Side-chain changes in a minibinder against a Bacteroides four helix bundle protein

The starting design is a helical minibinder of 82 residues that rests mainly its third and fourth helices against the target, a four helix bundle protein from Bacteroides sp. All structures described here are computed models of the two proteins together, and all outcomes are predictions drawn from those models rather than measurements.

Target sequence: MMQNFEKLEVWQQARILVNDIYAITREFPEEERYGLTPQLRRAAISISSNIAEGAGRVSPKDQKHFFTMAFGSIYEVLSQIILSFDLGFINEDILQKIRTQIKTISGQLACLSSYIDKKINNSTPKP

Starting design: DIEYEKMSGKELLALALKESGKLDLEEFLSNKENRSFEDVDAMSGALARAFTWVQERVKDPKKREKVENKLDAKDEEIIDSL

The two are predicted to dock like this:
Amino acid sequence: MMQNFEKLEVWQQARILVNDIYAITREFPEEERYGLTPQLRRAAISISSNIAEGAGRVSPKDQKHFFTMAFGSIYEVLSQIILSFDLGFINEDILQKIRTQIKTISGQLACLSSYIDKKINNSTPKP
Amino acid sequence: DIEYEKMSGKELLALALKESGKLDLEEFLSNKENRSFEDVDAMSGALARAFTWVQERVKDPKKREKVENKLDAKDEEIIDSL
């Protein structure tokens, strides 16, 4: 039986990003074994993990917390992938592909976060 | 076959939603009070897919930017409606 988060479009996009980051970093120089390779992989996994955990929360405030952490991890991946390009580990086509994936996941999270914010605000009105 | 650069933001979004099979655009727009988290996820996923199509299929940078701006405007409209 698929869990709730497995059906989410945003989680499926994060899953693809993780696979792409692993494929990309598999080609990194051996010197990066303890440098950018594990850092990029860890940051990418953190995106998918925080989305999955947020999807399982009942409280909208808890959901918001985890989606906020997913945003932080997205920016971490973006920063590290730009550095990887600057250092010559990836080409411009790969950089642009990852930028597009980040933009799409960021947009999805922004929509979901806006919905969650409205749920939080609606649960507190006193008129 | 499909001329993505000539489509409106609404047309692109409707096409992406149709391909997903998860949600109808007009149902989503008309059902403001009963939208679920899953409906919003499906809508945002369709927008993401439409951006990806434009990035992959519209090779002229000027035409691509124009279509992306239409999608950005639609994205903001959807977010404001939530």

On binder helix 3, F37 lies among target L8, F67, L112, Y115 and I116, and binder D41 hydrogen bonds to the backbone of target E9 and V10. Binder V40, S44, A48 and F51 follow the target helix from Y115 back to K103. Salt bridges join binder K22 and R49 to target E9, and binder D72 to target K103. The binder's C-terminal end meets target C111 and K118. Each round modifies the parent sequence, meaning the best design so far, and every changed position belongs to the binder.

Round 1 changes A to I at position 48, and the prediction is worse than for the parent sequence. The alanine, in helix 3, fits against target T104 and Q108. Isoleucine keeps only T104, and binder F51 loses target K103, suggesting that the branched side chain is too bulky for this gap between helices.

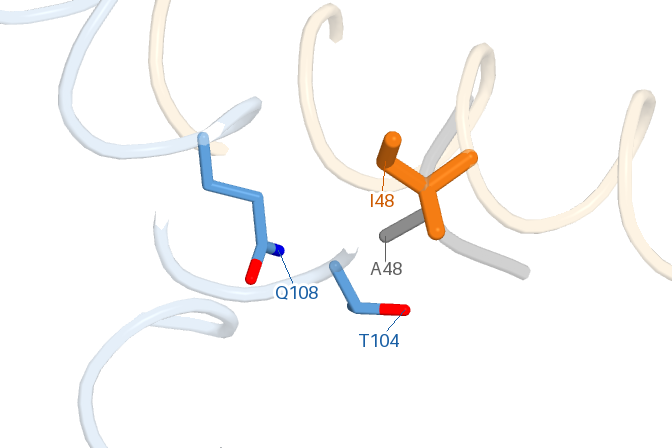
A to I at position 48 beside target T104 and Q108, with the old side chain gray, the new one orange and target residues blue. These views use one predicted model apiece and draw its polar contacts as dashes; only those that persist from model to model count as bonds in the text.

Round 2 changes L to F at position 82, and predicted affinity for the target decreases. The terminal leucine rests against target C111 and K118, with a backbone hydrogen bond to the latter. Phenylalanine holds no lasting contact, and binder F51 again loses target K103. The rigid ring may fit poorly where leucine sits.

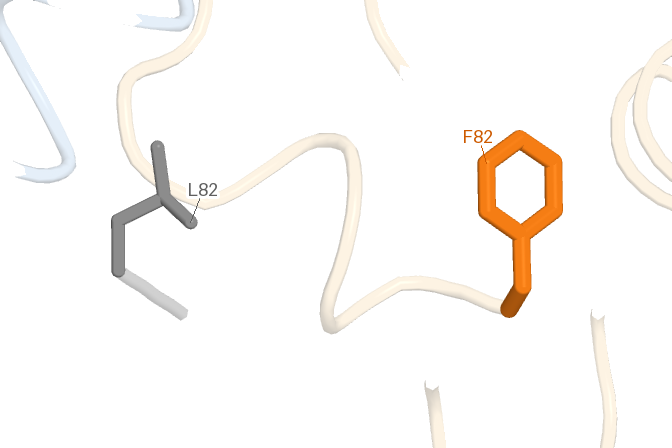
L to F at position 82, with the old binder laid onto the new pose and no target residue near enough to draw.

In round 3, the variant with K to E at position 22 comes out behind the parent sequence in predicted affinity. The loop lysine bonds to the backbone of target K7 and pairs with target E9. Glutamate does neither, and its negative charge probably repels that target carboxylate.

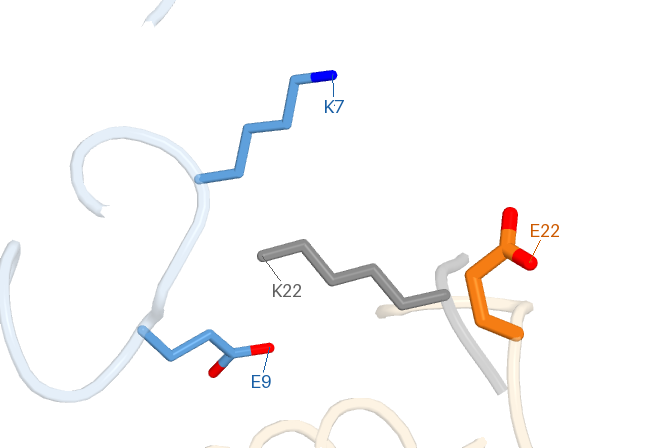
K to E at position 22, with target K7 and E9.

Round 4 considers D to T at position 41. Relative to the parent sequence, predicted affinity is sharply lowered. The aspartate lies against target L8 and E9 and bonds to the backbone of E9 and V10, whereas the variant cannot be placed reliably on the target. A carboxylate suits exposed backbone amides near the start of a helix, and neutral threonine is probably a poor substitute.

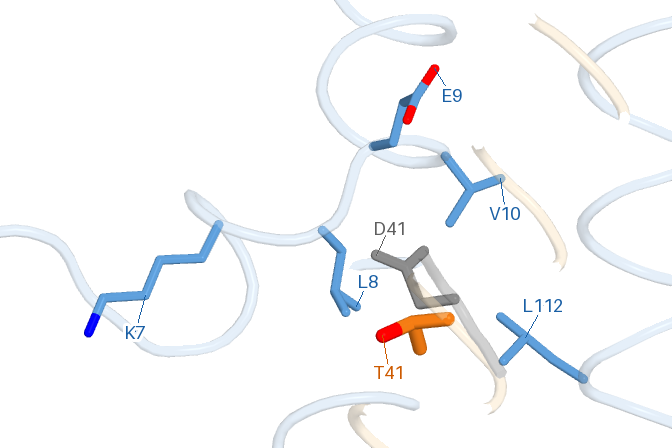
D to T at position 41, with target K7, L8, E9, V10 and L112.

Round 5 combines D to G at position 41 with I to V at position 79, and the prediction is worse. Glycine gives up the backbone hydrogen bonds and only grazes target L8 and L112, while valine, in helix 4, keeps target C111 but loses the bond to K118. Binder F37 gains target A55, and binder K22 loses its salt bridge. Either change could contribute, so the starting design remains the parent sequence.

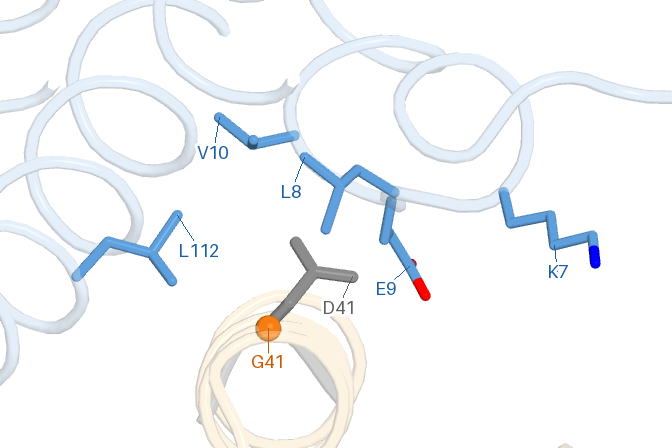
D to G at position 41, with target K7, L8, E9, V10 and L112.

Round 6 changes Q to V at position 55, and predicted affinity increases. The helix 3 glutamine only brushes target T100, and valine has no stable target contact. Elsewhere, binder I79 gains target A110, binder A48 loses target Q108, and binder K22 releases target K7 and E9. These contacts do not readily explain the gain. V55 is carried forward.

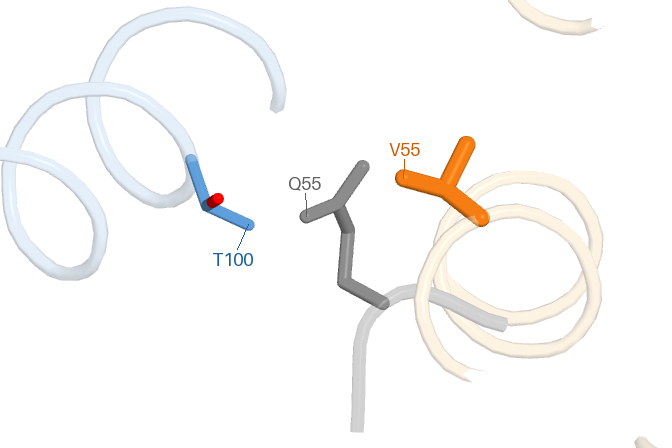
Q to V at position 55, with target T100.

In round 7, the variant with R to T at position 49 comes out about even with the parent sequence in predicted affinity. The salt bridge from helix 3 to target E9 disappears, while binder F51 picks up target K103. The bridge may be worth little, or its loss may be offset. R49 stays.

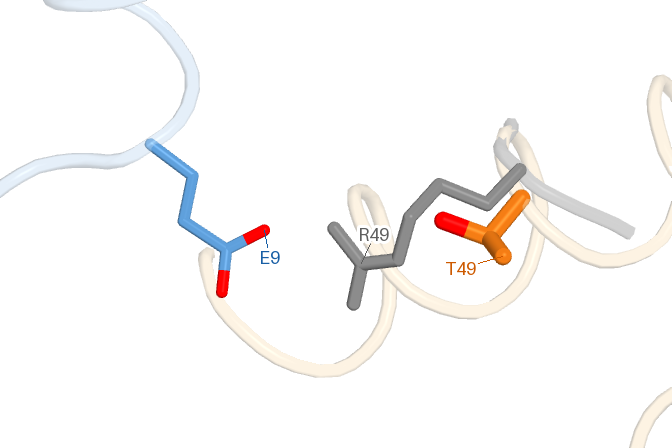
R to T at position 49, with target E9.

Round 8 considers L to K at position 82. Predicted affinity falls far below that of the parent sequence. Leucine contacts target C111 and bonds through its backbone to target K118, but the lysine variant has no dependable binding arrangement. A positive charge near a target lysine, together with the loss of nonpolar contact, is a plausible cause.

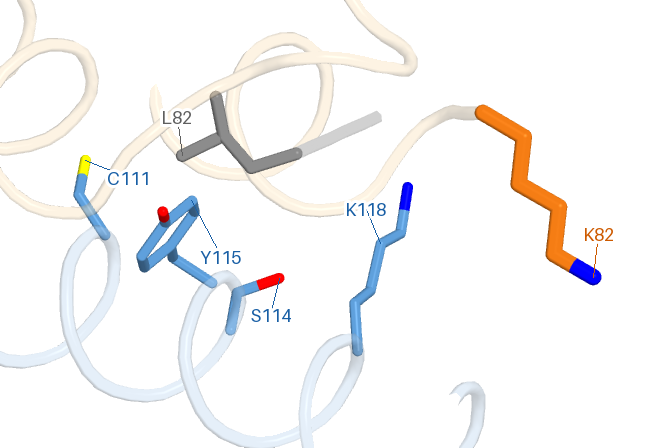
L to K at position 82, with the variant laid onto the earlier design's pose beside target C111, S114, Y115 and K118.

Round 9 changes D to M at position 75, and the prediction is better than for the parent sequence. The helix 4 aspartate scarcely reaches target G107, whereas methionine settles against both G107 and C111. Glycine leaves an open patch on the target helix, which a flexible, uncharged side chain can probably cover better than a short carboxylate. M75 is carried forward.

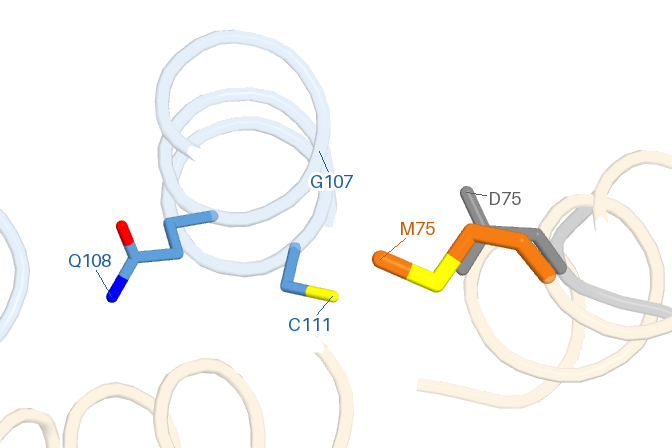
D to M at position 75, with target G107, Q108 and C111.

Round 10 changes E to D at position 68, and predicted affinity is essentially maintained. The helix 4 glutamate skims target Q96 and K103. Aspartate forms a salt bridge with that lysine, but binder M43 loses a contact that it has by now acquired with target C111. The new charge pair brings no evident net benefit, and E68 stays.

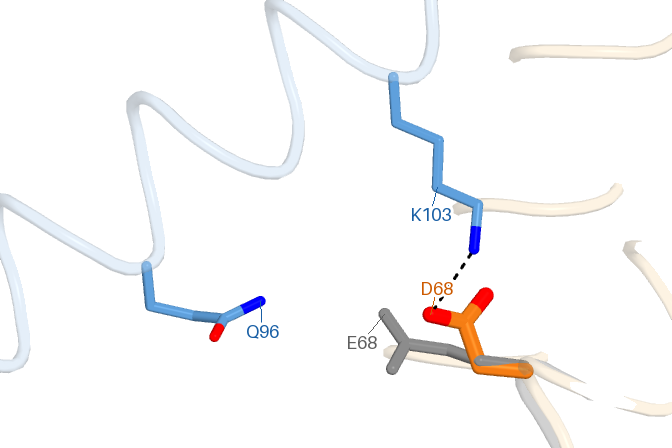
E to D at position 68, with target Q96 and K103.

In round 11, the variant with A to R at position 42 comes out about even in predicted affinity. Both residues make only glancing contact from helix 3 with target E9, and arginine forms no salt bridge despite its complementary charge. The change is not kept.

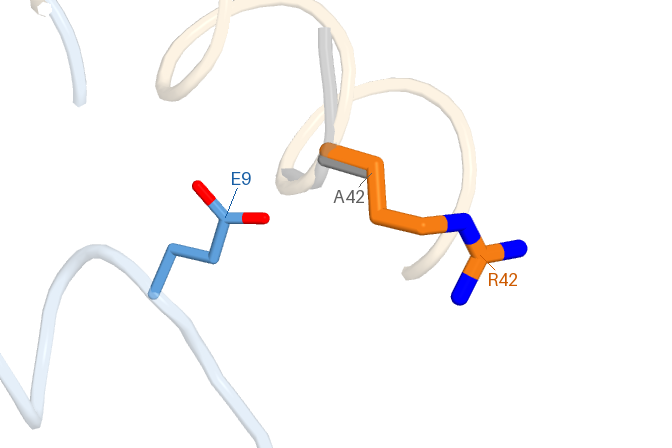
A to R at position 42, with target E9.

Round 12 considers S to M at position 44 together with L to E at position 82. Relative to the parent sequence, predicted affinity is lowered. Methionine meets target Q108 and C111 as serine does, while glutamate leaves C111 and retains only a faint contact with target K118. Binder F51 gains target T100, K103 and T104, but binder R35, M43 and I79 lose target Y115, C111 and A110, respectively. Losing the leucine is a plausible cause, although the changes are not separated, and neither is kept.

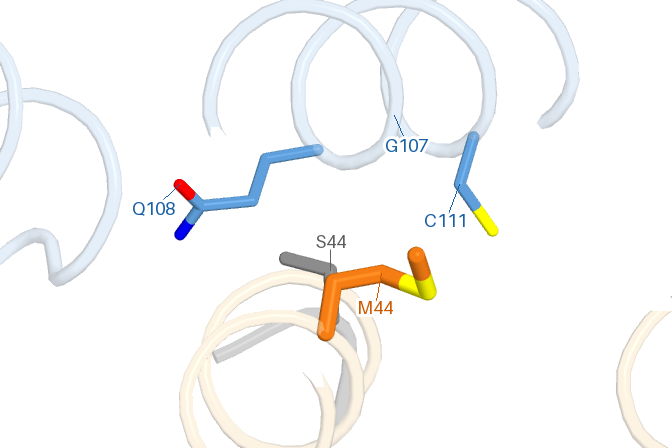
S to M at position 44, with target G107, Q108 and C111.

Round 13 changes A to P at position 42, and the prediction is worse. The light contact with target E9 persists and binder F51 gains target K103, but binder L82 loses its bond to target K118. Since arginine is tolerated here, the likely problem is that proline, lacking an amide hydrogen, disturbs helix 3.

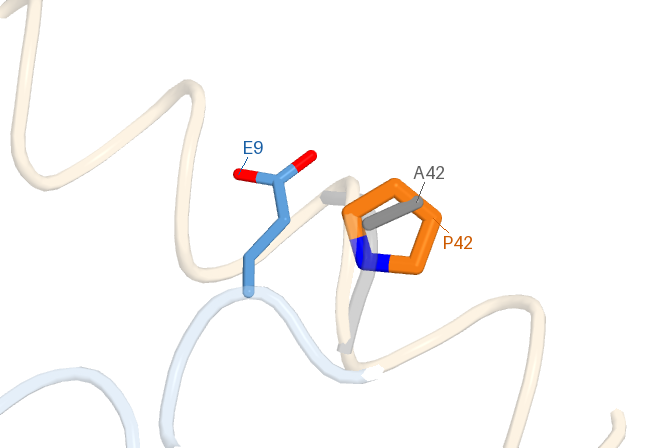
A to P at position 42, with target E9.

Round 14 combines R to D at position 35 with M to S at position 75, and predicted affinity decreases greatly. Loop position 35 keeps its backbone hydrogen bond to target Y115. Serine loses methionine's contacts with target G107 and C111, and binder M43 also leaves C111, although binder F51 gains target K103. Uncovering that patch probably matters, but the charge reversal may also contribute.

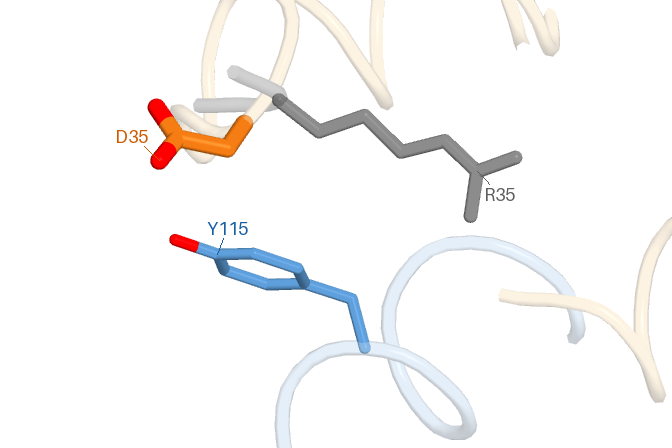
R to D at position 35, with target Y115.

In round 15, the variant with K to E at position 22 and T to L at position 52 comes out ahead of the parent sequence in predicted affinity. Unlike in round 3, binder K22 has no lasting target contact to lose, which may be why glutamate, also unengaged, is now acceptable. In helix 3, leucine touches target T100 and T104 only lightly, as threonine does, and binder L82 loses its bond to target K118. The contacts leave the gain unexplained, and neither change can be credited alone. Both are carried forward.

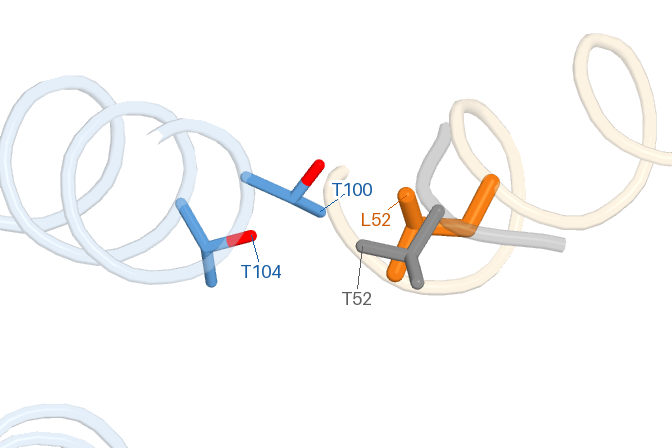
T to L at position 52, with target T100 and T104.

Round 16 considers L to W at position 82. Predicted affinity is steeply lowered relative to the parent sequence. Leucine contacts only target C111, while tryptophan bonds to that residue's backbone and spreads over target C111, S114 and Y115. However, binder M43 loses target C111 and binder M75 loses target G107, so the large ring appears to gain its contacts at the expense of nearby packing.

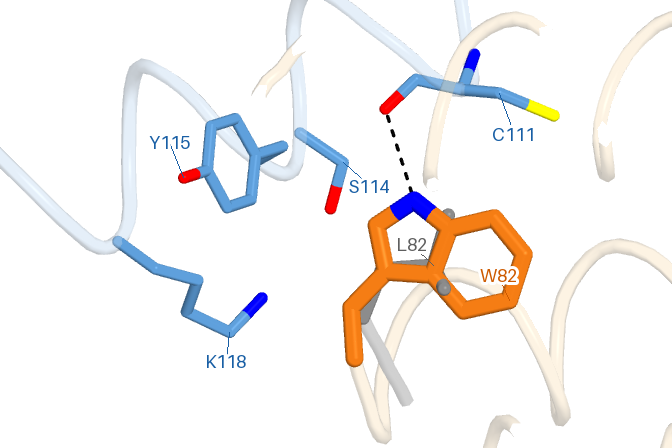
L to W at position 82, with target C111, S114, Y115 and K118.

Round 17 changes G to V at position 45, and the prediction is far worse. The helix 3 glycine makes marginal contact with target E9 and Q108. Valine presses against E9, which loses its salt bridge with binder R49. Because removing that bridge is tolerated in round 7, crowding is the likelier explanation.

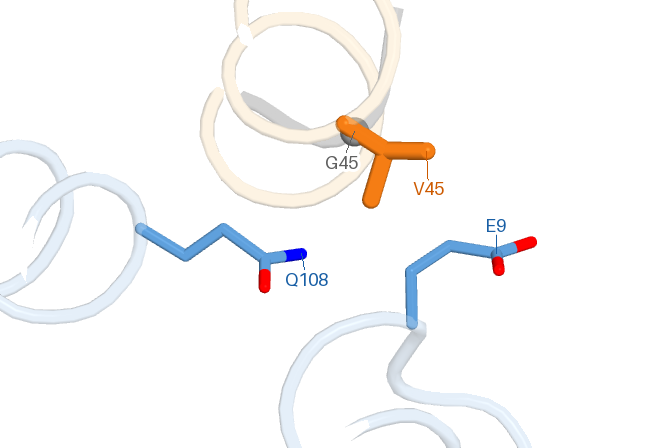
G to V at position 45, with target E9 and Q108.

Round 18 changes M to Q at position 75, and predicted affinity is roughly maintained. Methionine at this stage rests on target G107, which glutamine only grazes. A long, uncharged side chain may therefore matter more here than tight nonpolar packing. M75 stays.

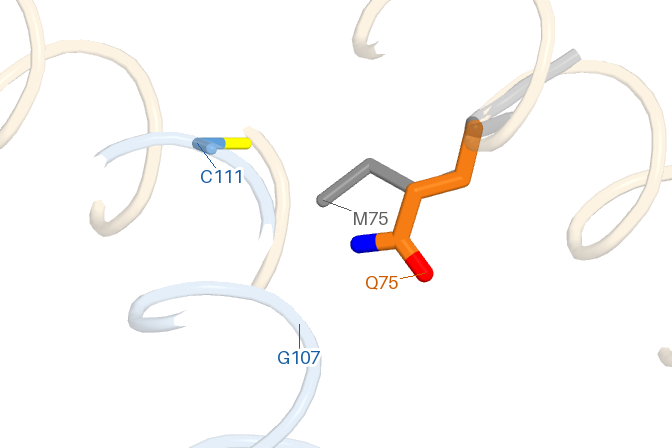
M to Q at position 75, with target G107 and C111.

In round 19, the variant with S to A at position 30 and K to M at position 74 comes out about even with the parent sequence in predicted affinity. These positions, in helices 2 and 4, have no persistent target contact before or after. Binder M75 loses target G107 without evident cost, and neither change is kept.

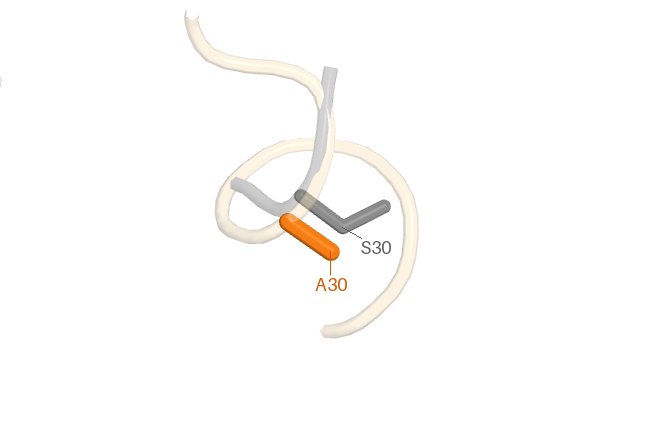
S to A at position 30, with no target residue near enough to draw.

The best design overall is the one from round 15. It carries K to E at position 22, T to L at position 52, Q to V at position 55 and D to M at position 75. It is predicted to bind far better than the starting design, and its interface is modelled with confidence.

Final design: DIEYEKMSGKELLALALKESGELDLEEFLSNKENRSFEDVDAMSGALARAFLWVVERVKDPKKREKVENKLDAKMEEIIDSL

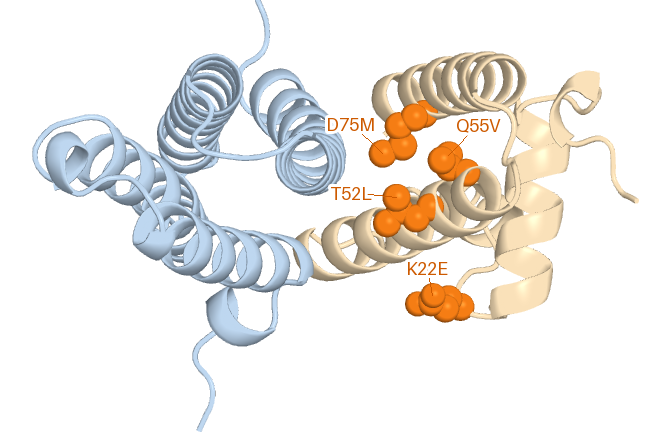
The whole final complex, with the target pale blue, the binder pale orange and the side chains that differ from the start as orange spheres.

The predictions favor a binder that covers the nonpolar surface around target L8, C111, L112 and Y115 while offering a carboxylate, binder D41, to the backbone of target E9 and V10. The binder's aromatic F37 and aliphatic V40 occupy that surface, though neither is varied, and binder M43, S44, I79 and L82 gather around target C111. Among binder positions, the models prefer leucine at 82, small residues at 45 and 48, and a long, uncharged side chain at 75 facing target G107. They also favor binder V55 and the pair E22 and L52, for reasons the contacts do not reveal. Adding or removing a salt bridge at binder position 68 or 49 makes little predicted difference. The predictions argue against replacing binder D41, and against branched side chains at 45 or 48, proline at 42, and aromatic or charged residues at 82.